# Nanobody variants at the strand face of a DUF6314 protein

A tryptophan on a β-strand stood out in this binding site, among other aromatic side chains and many charged ones. The target was a DUF6314 domain-containing protein from Alphaproteobacteria, possibly represented by a single domain, and the binder was a nanobody (VHH). Every structure and binding outcome described here came from computation rather than experiment.

Target sequence: MSVLDRFEGRWALKRDIFDLDSNWTGKLVGEAVFRRVGDWLELNERGTLKFAGLQAMEATRRYLWTSRDGLIDVHFDDERFFHRFDPSLPVAEASHLCEADLYDVRYVFDDADHWRAEWRVVGPRKDYRMVSRHSR

Starting nanobody: QVQLQESGGGLVQAGGSLRLSCAASGFTVRKSNMGWYRQAPGKEREFVAAIFSDGWRFYADSVKGRFTISRDNAKNTVYLQMNSLKPEDTAVYYCAASTTRFGREWDYWGQGTQVTVSS

Numbering ran sequentially along each chain, without an antibody scheme. Each candidate was built on, and compared with, the best design so far, termed the baseline. Replacements were carried forward only where stated.

## The CDR2 strand and its surroundings

R57L altered binder Arg57 in CDR2, which formed a backbone-to-backbone hydrogen bond with target Thr60 and a salt bridge with target Asp77. The predicted verdict was reduced binding. Leucine kept the backbone bond but could not pair with the aspartate. That loss probably outweighed a new salt bridge between binder Asp54 and target Arg61.

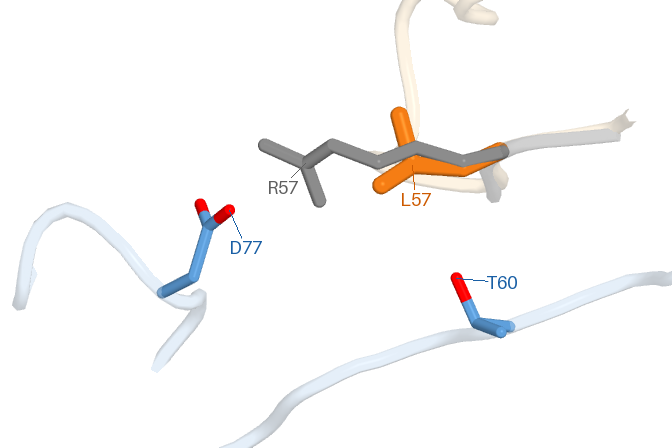
R57L beside target Thr60 and Asp77, with the old side chain in gray, the new one in orange and target residues in blue. Throughout, dashed lines are the polar contacts of just the one model drawn; the text follows the consensus of the predictions, so the two can differ.

K31R and W56D were introduced together. Binder Lys31 in CDR1 lay against target Glu99 in a salt bridge, while Trp56 in CDR2 covered target Arg15, Leu28, Ala59, Thr60 and Arg61. The candidate's computed affinity sank far below the baseline. No reliable binding arrangement emerged, so new contacts could not be assigned. Exchanging a broad ring for a small carboxylate was the more drastic change, but neither replacement was tested alone.

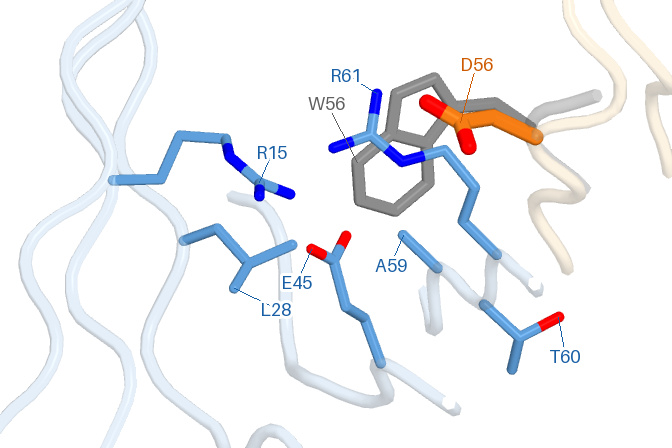
W56D laid onto the earlier design's pose, near target Arg15, Leu28, Ala59, Thr60 and Arg61.

D107Q removed the charge from binder Asp107, a CDR3 residue with no consistent target contact. The modelled interface became neither stronger nor weaker. Glutamine found no stable partner either, which probably explained the indifference.

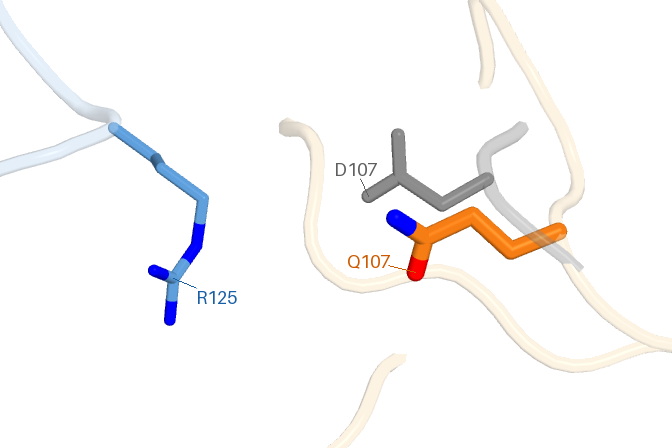
D107Q shown with target Arg125.

## CDR3 and the neighbouring loops

W56L was paired with R101S. Binder Trp56 spread across target Arg15, Leu28 and Ala59 through Arg61, whereas Arg101 in CDR3 had no lasting contact. This candidate was predicted to bind more strongly than the baseline, and both replacements were carried forward.

Leu56 rested against target Arg61. Ser101 formed a main-chain hydrogen bond with target Arg125, bonded to the backbone of Asp127 and touched Tyr128. Elsewhere, binder Arg30 gained a salt bridge to target Glu99, and binder Ser53 gained hydrogen bonds to target Tyr103 and Lys126. Smaller side chains may have let the loops settle closer, although their separate contributions were unresolved.

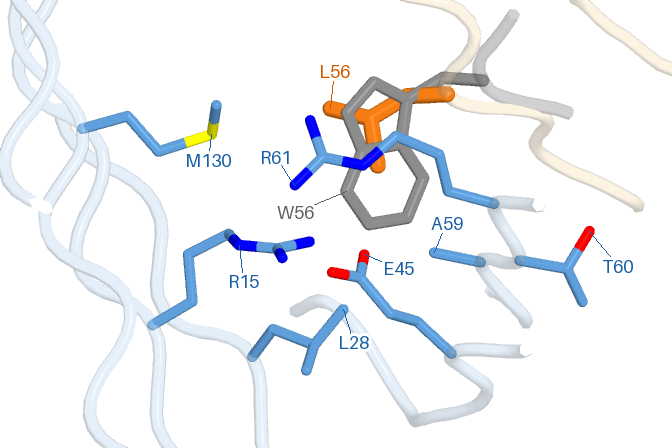
W56L among target Arg15, Leu28, Ala59, Thr60, Arg61 and Met130.

S101D and F102K placed charges at adjacent CDR3 positions. Binder Ser101 engaged target Arg125, Asp127 and Tyr128, while Phe102 lay against target Ile17, Trp24 and Tyr128, its backbone bonding to Asp19. The computed verdict was greatly reduced binding. The pose shifted, Asp101 held no stable contact, and Lys102 only grazed target Arg125. Binder Arg30, Ser53 and Asp54 also lost their respective links to target Glu99, Tyr103 and Tyr63. The largely nonpolar patch probably offered little compensation for stripping water from charged groups.

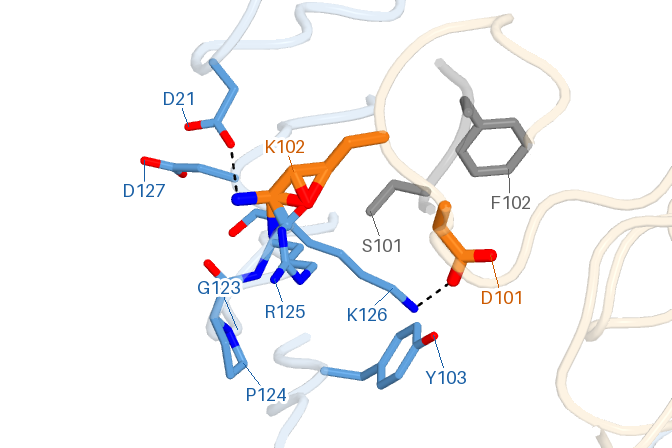
F102K and S101D, with the old binder laid onto the new pose, near target Asp21, Tyr103, Arg125, Lys126 and Asp127.

K31R was combined with S101R, which restored the starting residue at that position. Binder Lys31 now made a backbone hydrogen bond to target Lys126 besides its Glu99 salt bridge, and Ser101 contacted target Arg125, Asp127 and Tyr128. Predicted affinity fell below the baseline. Arg31 preserved the lysine's contacts, adding packing against target Cys98 and a salt bridge to target Asp101. Binder Arg101 lay against target Asp19 and Asp21, without the serine's hydrogen bonds. Their loss was the more plausible cause, though the pairing left this uncertain.

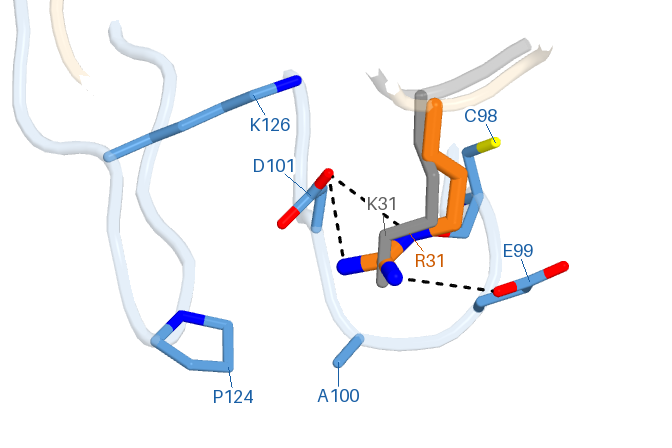
K31R beside target Cys98, Glu99, Asp101 and Lys126.

F58M and F102M exchanged aromatic rings for flexible nonpolar chains. Binder Phe58 in CDR2 covered target Leu49, Met57 and Ala59, and Phe102 met target Ile17, Asp19, Trp24 and Tyr128. The interface was expected to remain about as strong. Met58 still reached target Leu49 and Met57, Met102 only brushed Ile17 and Trp24, and binder Arg30 lost its salt bridge to target Glu99. Retained hydrophobicity may have helped, but the sparser contacts did not explain the level result.

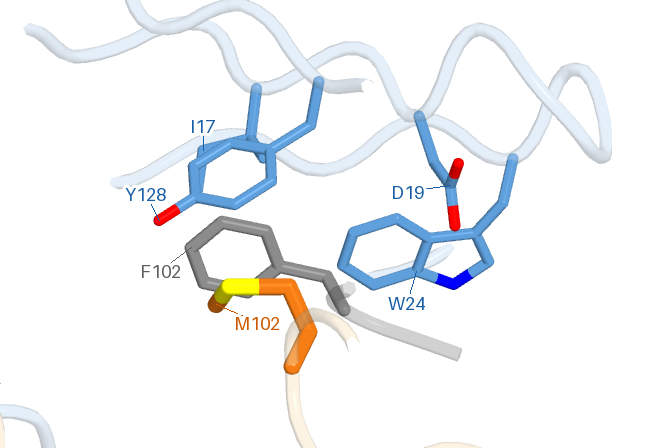
F102M near target Ile17, Asp19, Trp24 and Tyr128.

## CDR1 and the hydrophobic patches

R30V and K31Y removed adjacent positive charges from CDR1. Both old side chains formed salt bridges with target Glu99, and binder Arg30 also pressed against the like-charged target Arg80. The candidate was predicted to bind far more strongly and became the baseline.

Val30 stayed against target Arg80, Tyr31 lay over target Cys98 and Glu99, and binder Thr100 gained contact with target Arg125. Relief of charge repulsion and packing by the aromatic ring plausibly outweighed the lost salt bridges, which often contribute little when exposed to water. Neither replacement could be credited alone.

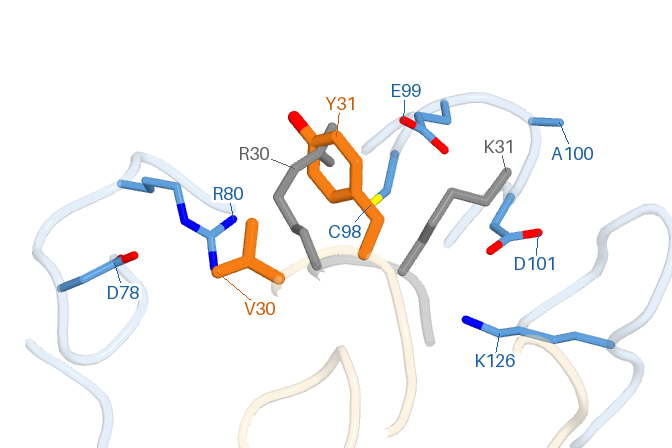
K31Y and R30V with target Asp78, Arg80, Cys98, Glu99 and Lys126.

Y31N and S32Y moved the tyrosine one position along the loop. Binder Tyr31 covered target Cys98 and Glu99, while Ser32 had no regular partner. The predicted verdict was essentially unchanged binding. Asn31 maintained the packing and hydrogen-bonded to target Glu99, which Tyr32 touched only lightly. A ring at position 31 thus appeared dispensable in this combination, perhaps because the new bond compensated.

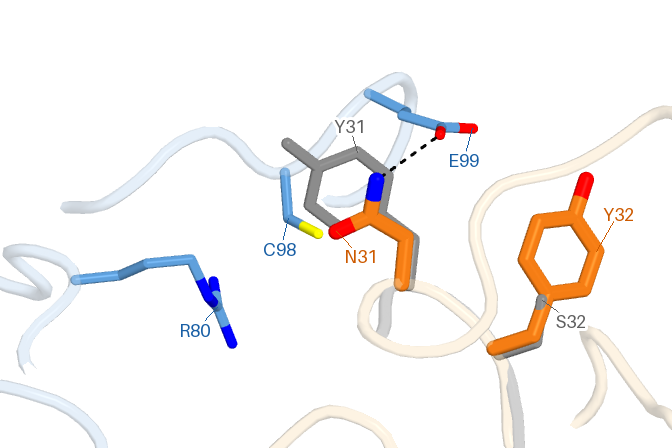
Y31N and S32Y near target Arg80, Cys98 and Glu99.

F58H accompanied T99W. Binder Phe58 sat on target Leu49, Met57 and Ala59, and Thr99 in CDR3 hydrogen-bonded to target Arg125. Computed affinity stayed roughly level with the baseline. His58 covered the same patch, and Trp99 leaned against target Arg125. Binder Ser101 traded its bond to target Asp127 for one to Asp19, Ser53 lost its bond to target Lys126, and Phe102 lost contact with target Met130. Histidine's flat ring probably stood in for phenylalanine, while the other changes may have offset one another.

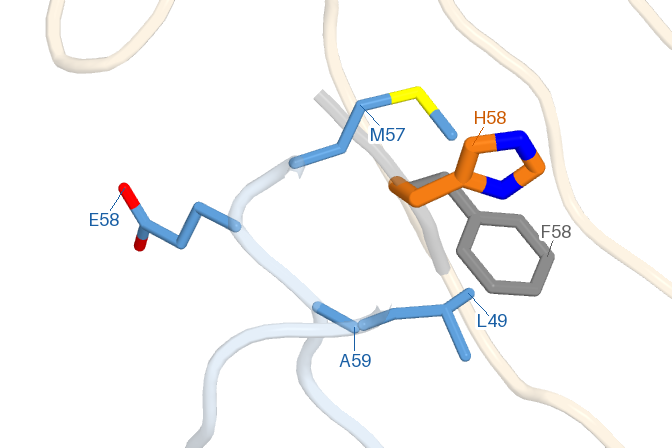
F58H beside target Leu49, Met57, Glu58 and Ala59.

Y31F and F102I removed a hydroxyl and a ring, respectively. Binder Tyr31 contacted target Cys98 and Glu99, and in this baseline Phe102 sat among target Ile17, Phe51, Tyr128 and Met130. The modelled interface became weaker. Phe31 kept the tyrosine's partners, whereas Ile102 touched target Asp19, Phe51 and Tyr128 but no longer Ile17 or Met130. The shorter, branched side chain probably fitted this patch less well, although a role for the missing hydroxyl could not be excluded.

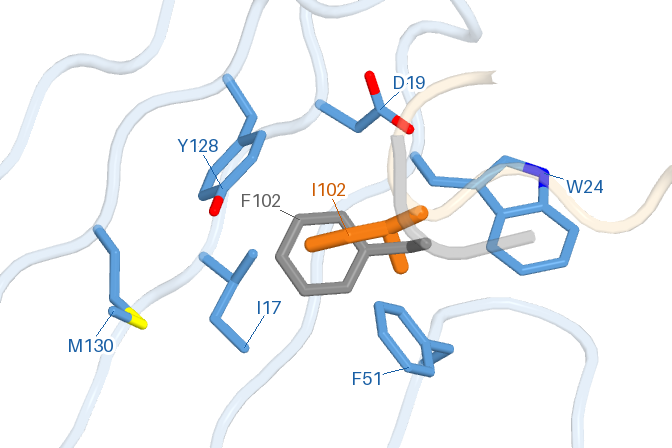
F102I among target Ile17, Asp19, Trp24, Phe51, Tyr128 and Met130.

Y31W enlarged the binder ring lying against target Cys98 and Glu99. The candidate was predicted to bind less strongly than the baseline. Trp31 retained that packing, hydrogen-bonded to target Glu99 and made a backbone bond to Lys126. However, binder Val30 lost contact with target Arg80, and binder Thr99 took over from Thr100 in packing against target Arg125. The bulky indole may have unsettled neighbouring contacts by more than its hydrogen bonds repaid.

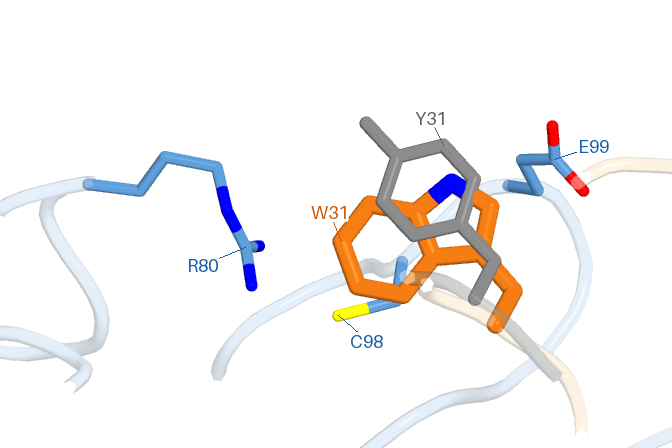
Y31W with target Arg80, Cys98 and Glu99.

V30G and F102M changed the binder valine resting on target Arg80 and the phenylalanine among target Ile17, Phe51, Tyr128 and Met130. The computed verdict was reduced binding. Gly30 made no persistent contact, Met102 lay against target Ile17, Asp19, Trp24 and Tyr128, and binder Asn73 gained a hydrogen bond to target Asp78. Because Met102 had been tolerated earlier, lost packing or added flexibility at Gly30 seemed the likelier cause. That comparison was indirect, since the baseline and accompanying replacement differed.

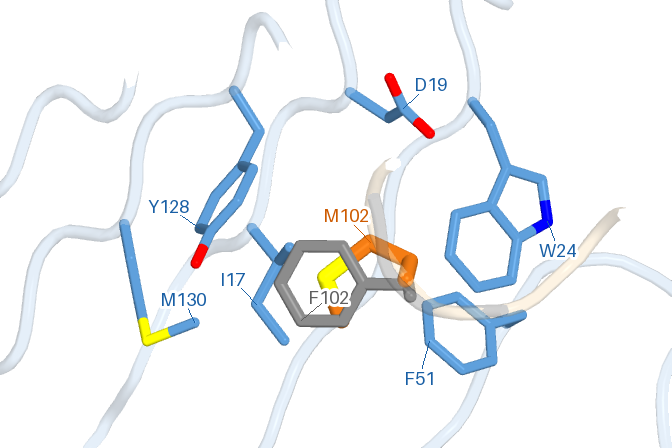
F102M among target Ile17, Asp19, Trp24, Phe51, Tyr128 and Met130.

## Around target Arg125 and along CDR2

T100W enlarged binder Thr100, which rested against target Arg125. Predicted affinity remained about level with the baseline. Tryptophan touched the same arginine and found no further partner, suggesting that its extra surface went largely unused.

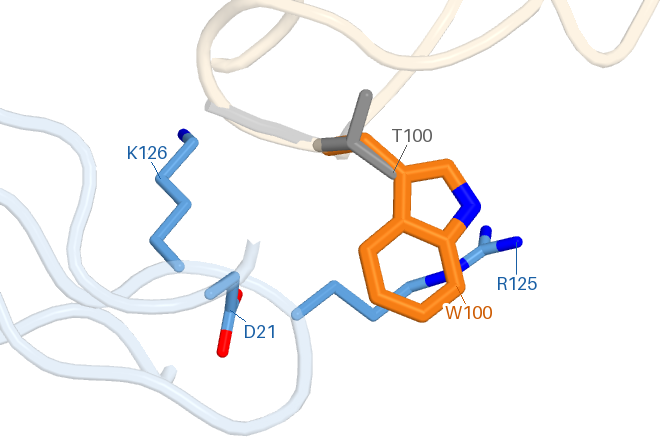
T100W near target Asp21, Arg125 and Lys126.

S53P replaced binder Ser53 in CDR2, which hydrogen-bonded to target Tyr103 and Lys126. The modelled interface became stronger, and the replacement was carried forward. Pro53 made only glancing contact with target Phe76, Tyr103 and Lys126, while binder Ser101 gained a hydrogen bond to target Asp19. The local contacts did not account for the gain. Proline restricts the backbone and may have held the loop in a favorable shape.

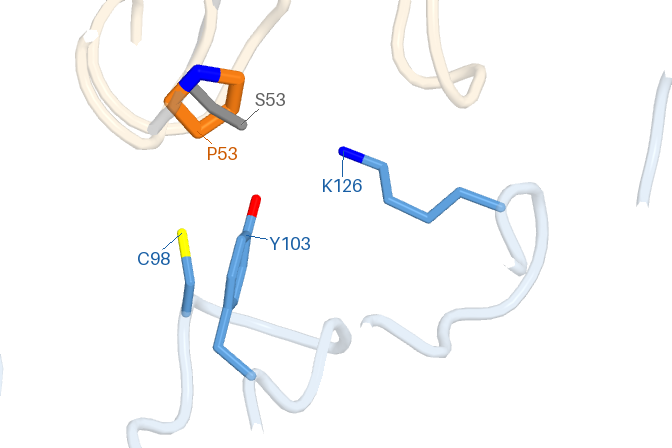
S53P beside target Cys98, Tyr103 and Lys126.

Y59H altered binder Tyr59, whose main chain hydrogen-bonded to that of target Glu58. The candidate was predicted to bind about as strongly as the baseline. His59 kept the bond, as expected for an interaction made by the backbone. Binder Phe58 gained contact with target Met57, perhaps balancing the hydrogen bonds lost from binder Thr99 to target Arg125 and from binder Ser101 to target Asp127.

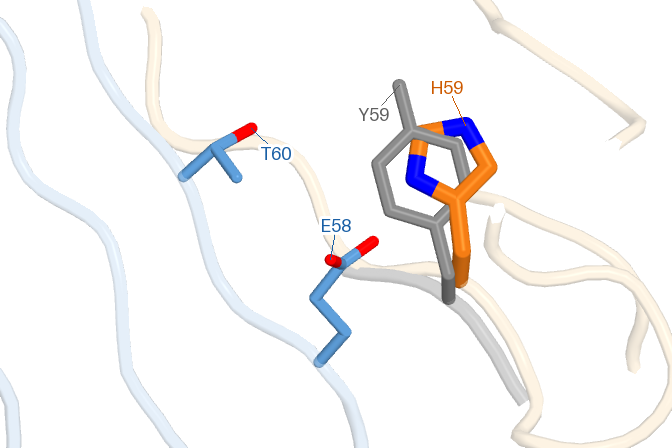
Y59H with target Glu58 and Thr60.

## The whole interface

The best design carried R30V, K31Y, S53P, W56L and R101S. It was predicted to bind far more strongly than the starting nanobody, and its interface was modelled with confidence.

Final nanobody: QVQLQESGGGLVQAGGSLRLSCAASGFTVVYSNMGWYRQAPGKEREFVAAIFPDGLRFYADSVKGRFTISRDNAKNTVYLQMNSLKPEDTAVYYCAASTTSFGREWDYWGQGTQVTVSS

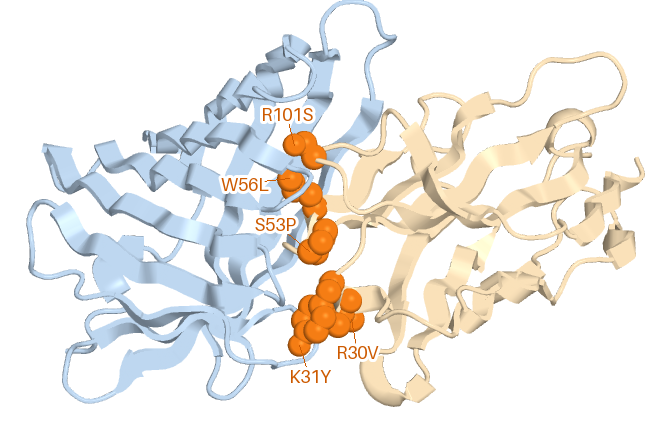
The whole final complex, with the target in pale blue, the binder in pale orange and side chains differing from the start as orange spheres.

The predictions favored a CDR2 that paired with the target strand, through backbone bonds from binder Arg57 and Tyr59 to target Thr60 and Glu58. Salt bridges from binder Arg57 to target Asp77 and binder Asp54 to target Arg61 accompanied this pairing. Proline was preferred to serine at binder position 53. Leucine suited position 56, against target Arg61 and Met130, and position 58 accepted a ring or methionine near target Leu49 in the combinations examined.

In CDR1, the predictions favored uncharged packing, with valine at position 30 against target Arg80 and tyrosine at 31 over target Cys98 and Glu99. Asn31 served comparably when accompanied by Tyr32. In CDR3, they favored a small hydrogen-bonding residue at 101 and a hydrophobic one at 102, where phenylalanine met target Ile17, Phe51 and Tyr128. Binder Arg104 rested on target Trp24, while binder Thr99 and Asp107 engaged target Arg125.

The features to avoid, by these predictions, were leucine in place of binder Arg57 and tryptophan at 31. Paired replacements also argued, less directly, against arginine or glycine at 30, aspartate at 56, charged residues at 101 and 102, and isoleucine at 102. Extra bulk at 99 or 100 brought no predicted benefit.